# Nanobody substitutions against an Acetobacter Arc-like domain

The target is an Arc-like DNA binding domain-containing protein from Acetobacter.

Target sequence: MSNSESQLHVRVPARLKAEIESAAKASGRSMNAEIVYRLESGIPDDSPGLRFLKEEAAELEFQIDGLKRERAEQSAQVKDYEKIGGDLVASAILRMEIRATTARLVEAESRLRRIRRVIDGC

Starting nanobody, numbered sequentially along the chain: DVQLVESGGGVVQPGGSLRLSCVASGYPFGIRIAGWYRQAPGKEREKVAHIVSSGLITYADSAKGRFTISRDESKNTVYLQMNSLRPEDTAAYYCRAIFRGNGVSYWGQGTLVTVSS

Computed backbone of the complex, before any changes:
Amino acid sequence: MSNSESQLHVRVPARLKAEIESAAKASGRSMNAEIVYRLESGIPDDSPGLRFLKEEAAELEFQIDGLKRERAEQSAQVKDYEKIGGDLVASAILRMEIRATTARLVEAESRLRRIRRVIDGC
Amino acid sequence: DVQLVESGGGVVQPGGSLRLSCVASGYPFGIRIAGWYRQAPGKEREKVAHIVSSGLITYADSAKGRFTISRDESKNTVYLQMNSLRPEDTAAYYCRAIFRGNGVSYWGQGTLVTVSS
């Protein structure tokens, strides 16, 4: 045990103090232990900003799954088309569609990574 | 068993029209690629048209402007509408398809089209 305690002096709203006191009693912890528990448990829930980011991340996850399925179908389509001696210009058009879908996927994944970094902590 | 059955062939005068149908059966998944080919007496089989499940359509130069390929996904059927028919369109016409899932190419038995006055 190398840690030593130090003091933290903060002002809190009376309602929050009462909430922490109630939780500490219910859990069988001291006020000090309950405060440390909450701080170590991480990010506050129910923030309007955090809720918005979580909703945005969920939408992006849905879009990414759809784009992955679209790209897989496009790839299978090109493979089958070329197998039967498909037209070279048409094959190029089909391959351009795959590139466009891939670009959209890369962009969506990059945006999702950025949002997740904010959600997971600054 | 997978089957492609062509119909709609027959004898027609120059300038006339025919609609060929190709009904696919025996496979639980839809058509990914379909096409029409033809073989005239003494000639090699040649592409007439392809349709890709994405909607991309291509035609041989001899078919452009006169023939239209289409599909009815609900009936697993591919069509070739042939307008302004010429004697040189006389051939056996074959349906070809690749279905989703296995990538195997199948051919129909063919339907004869004769254009003569």

Every structure and binding outcome here is a computational prediction, not a measurement.

## 1. S54F

The predicted effect of S54F is neutral. In the nanobody's CDR2, S54 makes a backbone hydrogen bond to target Q77, whereas phenylalanine finds no lasting partner. Binder T58 gains contact with target D87, which may compensate. The starting design remains the reference, the best design so far.

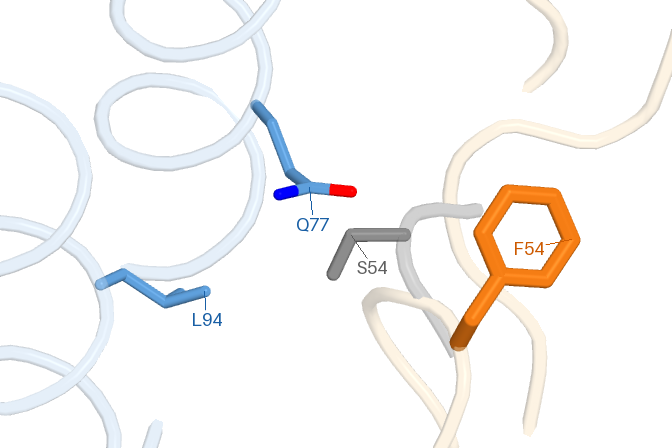
S54F near target Q77 and L94, with the old side chain gray, the new one orange and target residues blue. Dashes in these pictures mark polar contacts in a single prediction; the text follows the consensus of the predictions, so the two can differ.

## 2. R32F/L56Y/G103Y

For R32F/L56Y/G103Y, the predicted effect is negative. In the reference, R32 in CDR1 forms salt bridges with target E73 and D80, L56 in CDR2 rests against target A90 and L94, and the backbone of G103 in CDR3 hydrogen-bonds to target K83. The mutant has no reliable placement. Lost charge and added bulk are both plausible causes.

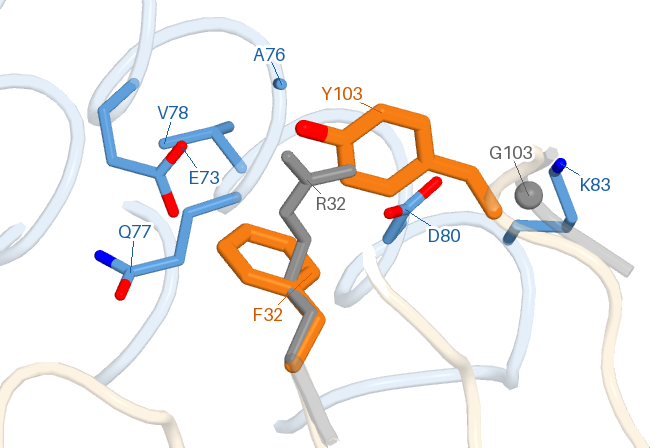
R32F and G103Y overlaid on the reference pose, near target E73, D80 and K83.

## 3. G103F

G103F alone has a negative predicted effect, and the binding mode becomes uncertain. Glycine takes little room and permits unusual backbone angles, so a large ring may disturb the loop where it meets target K83.

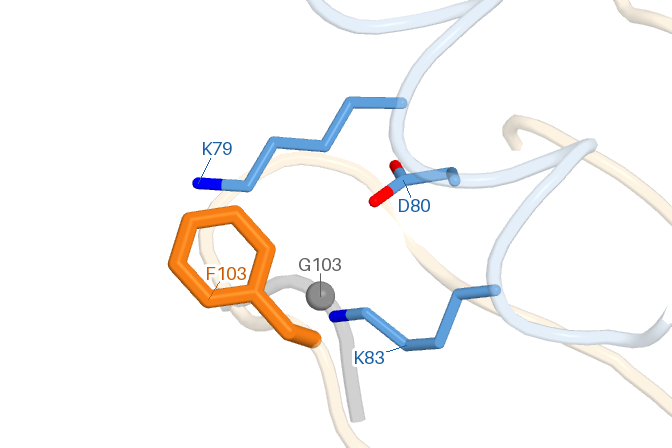
G103F overlaid on the reference pose, beside target K79, D80 and K83.

## 4. S53N/S105Y

The predicted effect of S53N/S105Y is negative. In the reference, S53 in CDR2 hydrogen-bonds to target Q77, and S105 in CDR3 grazes target I84. Both replacements are larger, but without a dependable model of the complex, neither can be singled out.

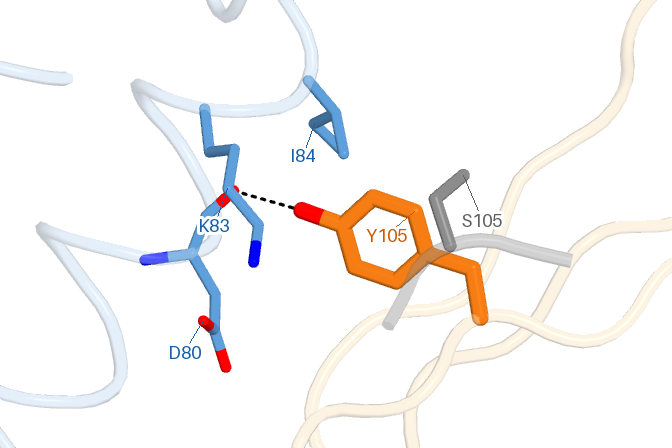
S105Y beside target D80, K83 and I84.

## 5. H50N

With H50N, the predicted effect is negative and the pose is unresolved. The histidine ring in CDR2 lies against target Y81 and I84. Asparagine probably offers too little flat surface to cover these hydrophobic side chains.

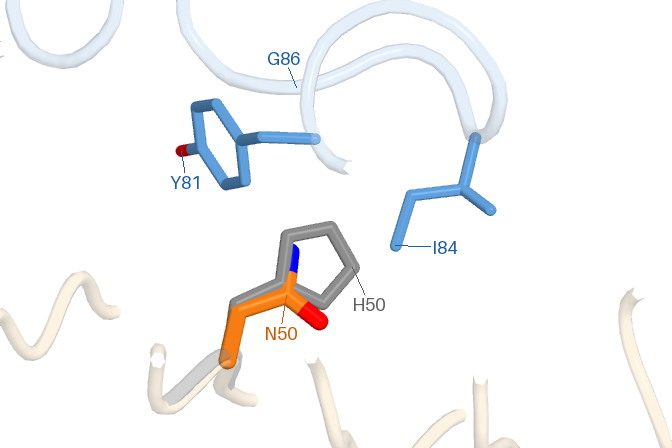
H50N overlaid on the reference pose, near target Y81, I84 and G86.

## 6. L56T/I98L/R100G

L56T/I98L/R100G is negative in its predicted effect. It shortens the leucine facing target A90 and L94, reshapes the CDR3 isoleucine lying against target D80 and I84, and removes R100's salt bridge to target E73. Any of these could explain why no convincing pose emerges.

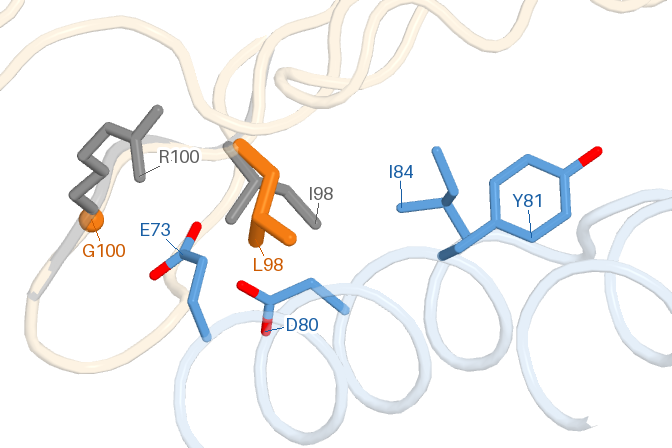
I98L and R100G overlaid on the reference pose, near target E73, D80 and I84.

## 7. R96V/G103K

The predicted effect is negative for R96V/G103K, whose placement is uncertain. In the reference, the long side chain of CDR3's R96 contacts target I84, which valine may not reach. Lysine at 103 would also bring bulk and positive charge close to target K83.

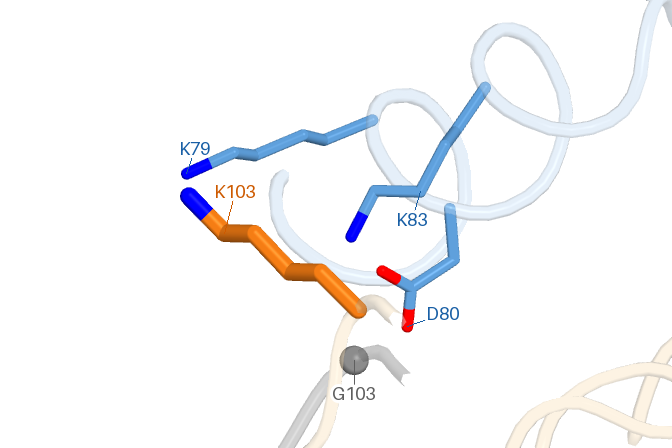
G103K overlaid on the reference pose, beside target K79, D80 and K83.

## 8. I33L/I98V/S105H

I33L/I98V/S105H has an essentially neutral predicted effect. L33 in CDR1 keeps contact with target D80 and Y81 but loses I84, while V98 only skims D80. H105 brushes target D80, K83 and I84.

Elsewhere, G103 loses its hydrogen bond to target K83, S53 gains a backbone bond to target Q77, and R100 settles against target E73. Gains and losses appear to cancel, and the reference stays.

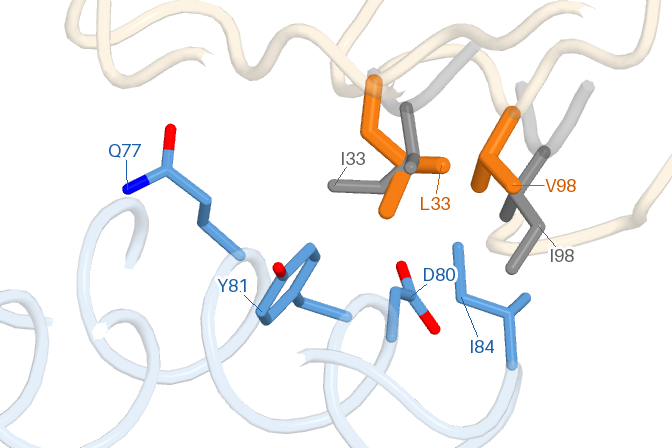
I33L and I98V near target Q77, D80, Y81 and I84.

## 9. V104D

For V104D, the predicted effect is positive, and this mutant becomes the reference. The CDR3 valine has no persistent target contact, while aspartate lightly touches target K83. Attraction between opposite charges could help, although no salt bridge appears and so faint a contact leaves the gain partly unexplained.

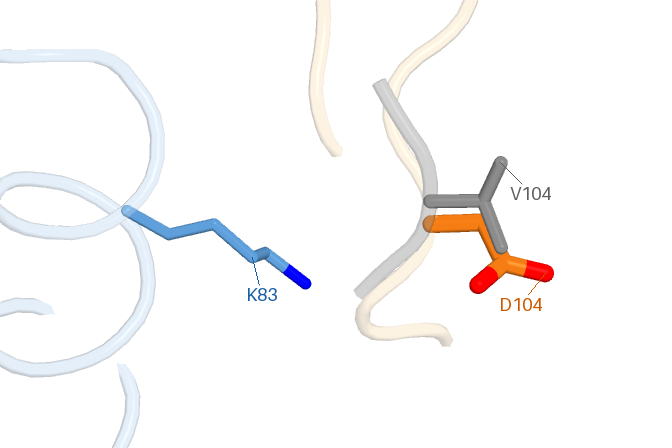
V104D beside target K83.

## 10. S53L/R100K

The predicted effect of S53L/R100K is negative. Leucine cannot supply serine's side-chain hydrogen bond to target Q77, and only grazes Q77 and E73. Lysine retains the positive charge at 100 but loses the salt bridge to target E73, perhaps for lack of arginine's reach. Either loss could be responsible.

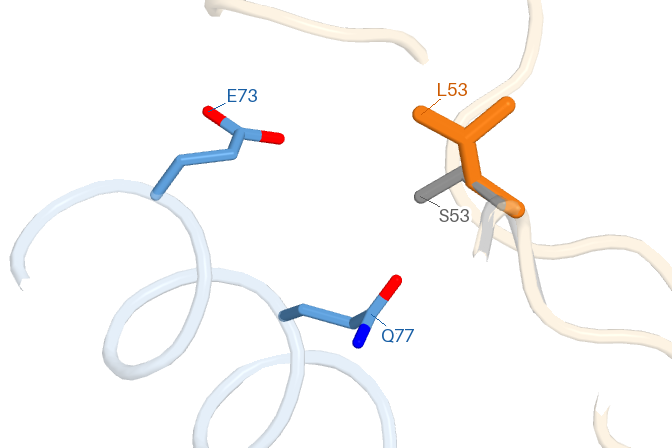
S53L near target E73 and Q77.

## 11. S53E

S53E also has a negative predicted effect. The hydrogen bond to target Q77 gives way to a glancing contact. Along with the asparagine and leucine mutants, this suggests that the position suits a short hydroxyl side chain. Glutamate may also be repelled by target E73.

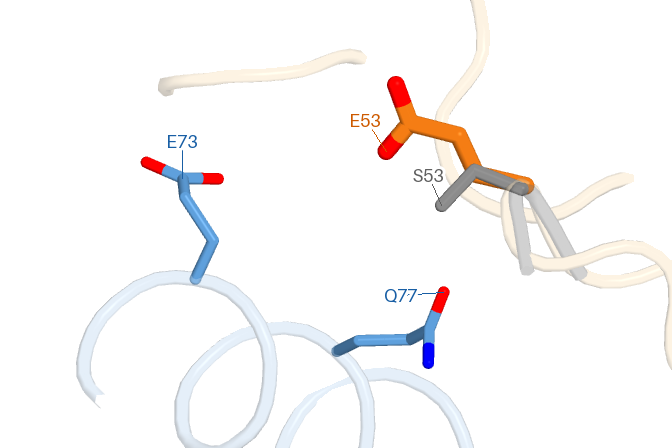
S53E near target E73 and Q77.

## 12. I33L/R100K/G103I

For I33L/R100K/G103I, the predicted effect is strongly negative, with no trustworthy pose. It alters the binder's contacts with target D80 and Y81 (I33), E73 (R100) and K83 (G103). I33L and R100K each appeared earlier in mutants that kept a pose, which casts suspicion on the branched isoleucine at 103 without isolating it.

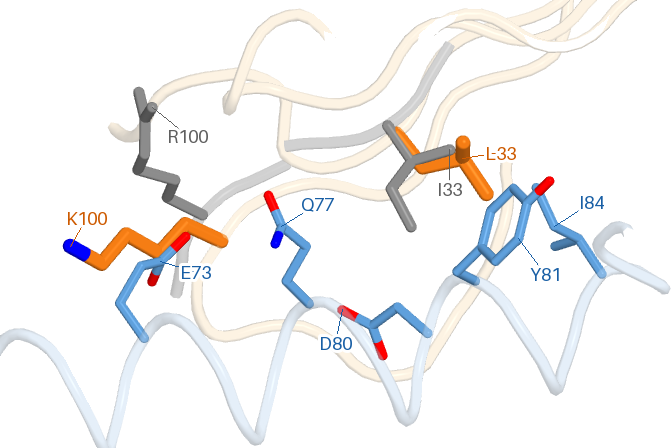
I33L and R100K overlaid on the reference pose, near target E73, D80, Y81 and I84.

## 13. D104G

D104G has a large negative predicted effect and leaves the complex poorly defined. Losing a light touch on target K83 hardly explains so much. Glycine removes the charge and, next to G103, may make CDR3 too flexible.

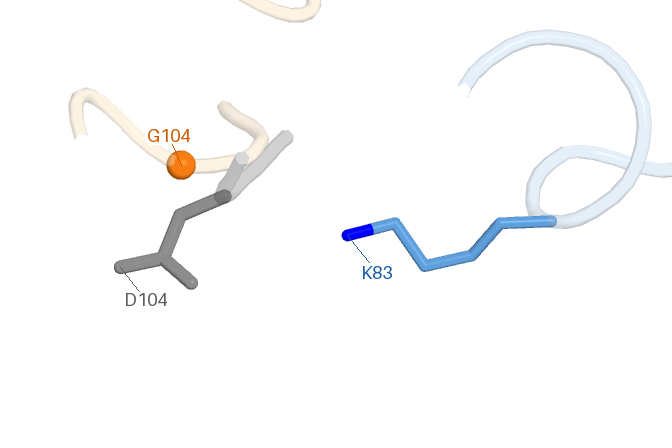
D104G overlaid on the reference pose, beside target K83.

## 14. R32N/H50W/R100H

The predicted effect of R32N/H50W/R100H is strongly negative, and no credible binding mode remains. Both arginines that pair with the target's acidic E73 and D80 give way to shorter, largely uncharged residues. Tryptophan may also crowd target Y81 and I84, where histidine fits. These costs cannot be separated.

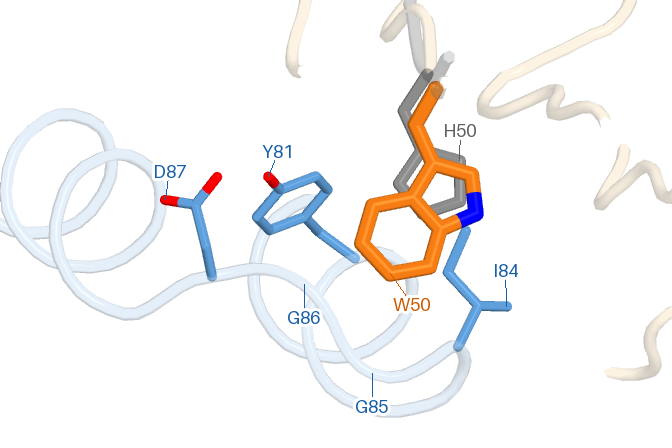
H50W near target Y81, I84, G85, G86 and D87.

## 15. I33V/G103S

I33V/G103S has a positive predicted effect and is carried forward as the reference. I33 in the preceding reference contacts target D80 and Y81, while V33 also reaches I84. S103 keeps the backbone hydrogen bond to target K83, suggesting that a small side chain fits here.

Binder S53 gains a backbone bond to target Q77, L56 meets target I93, and I98 meets target K83. The interface seems to seat more closely, though neither substitution can take sole credit.

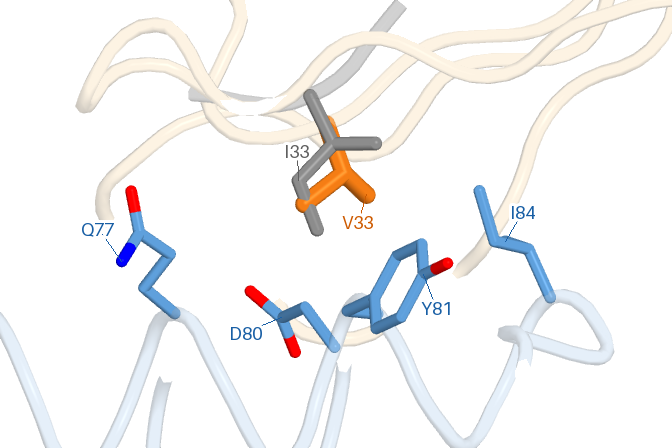
I33V near target Q77, D80, Y81 and I84.

## 16. I98Y

With I98Y, the predicted effect is strongly negative and the nanobody's position becomes uncertain. Isoleucine nestles against target D80, K83 and I84. The smaller valine was tolerated in combination, so tyrosine's ring is probably too bulky for this space.

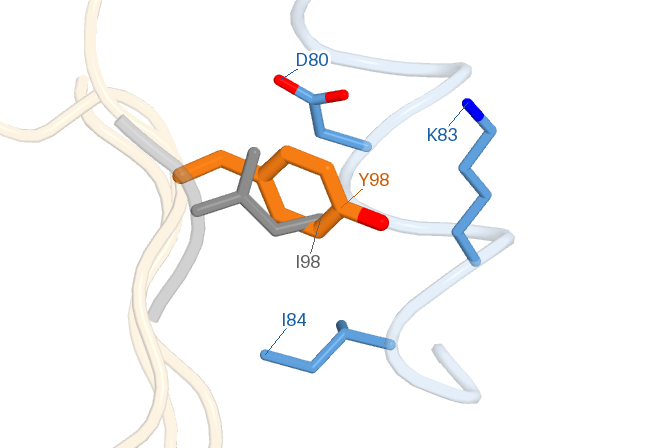
I98Y beside target D80, K83 and I84.

## 17. P28T/G30S/S54N

The predicted effect of P28T/G30S/S54N is positive, making it the reference. CDR1 positions 28 and 30 have no stable target contact before or after. N54 trades serine's hydrogen bonds to target Q77 for packing against it, and its amide forms a hydrogen bond to target E97.

Binder R100 gains packing with target E73, while the S53 backbone bond to Q77 and the L56 contact with I93 disappear. The bond to E97 is an appealing explanation, but a change in CDR1 shape could also contribute.

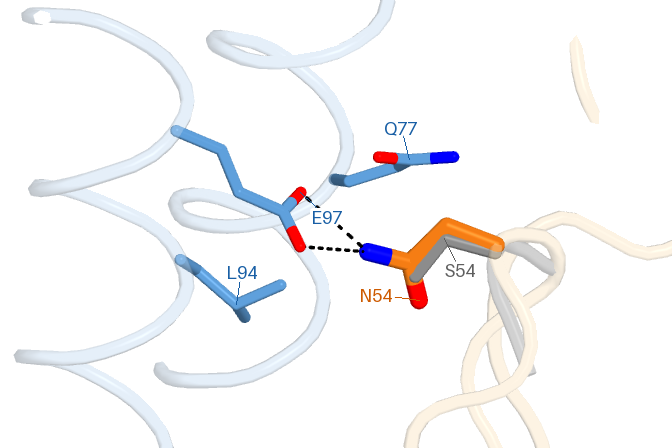
S54N near target Q77, L94 and E97.

## The best design

The best design carries P28T/G30S/I33V/S54N/G103S/V104D. Its modelled interface is confident, and its predicted effect relative to the start is strongly positive.

Final sequence: DVQLVESGGGVVQPGGSLRLSCVASGYTFSIRVAGWYRQAPGKEREKVAHIVSNGLITYADSAKGRFTISRDESKNTVYLQMNSLRPEDTAAYYCRAIFRGNSDSYWGQGTLVTVSS

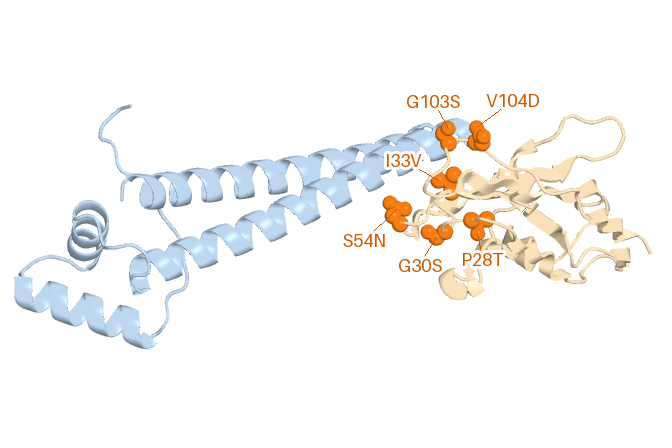
The final complex, with the target pale blue, the binder pale orange and side chains that differ from the start as orange spheres.

## What this target wants from a binder

The predictions favor compact side chains around the target's helical D80, Y81 and I84. Binder V33, H50, V52 and I98 cover this patch, helped by the long side chain of R96. Binder Y37 and H50 hydrogen-bond to the backbone of I84, and L56 provides hydrophobic contact with target A90 and L94.

Around that center, they favor matched polar groups: arginines at binder 32 and 100 for target E73, with R32 also pairing with D80, and hydroxyls at 53 and 58 for target Q77 and Y81. Asparagine at 54 can reach target E97. Near target K83, they favor a small residue at 103 and aspartate at 104.

Single substitutions argue against asparagine at 50, glutamate at 53, tyrosine at 98, phenylalanine at 103 and glycine at 104. The predictions also discourage replacing R32 or R100, or putting other large residues at 103, although that evidence comes only from combined substitutions.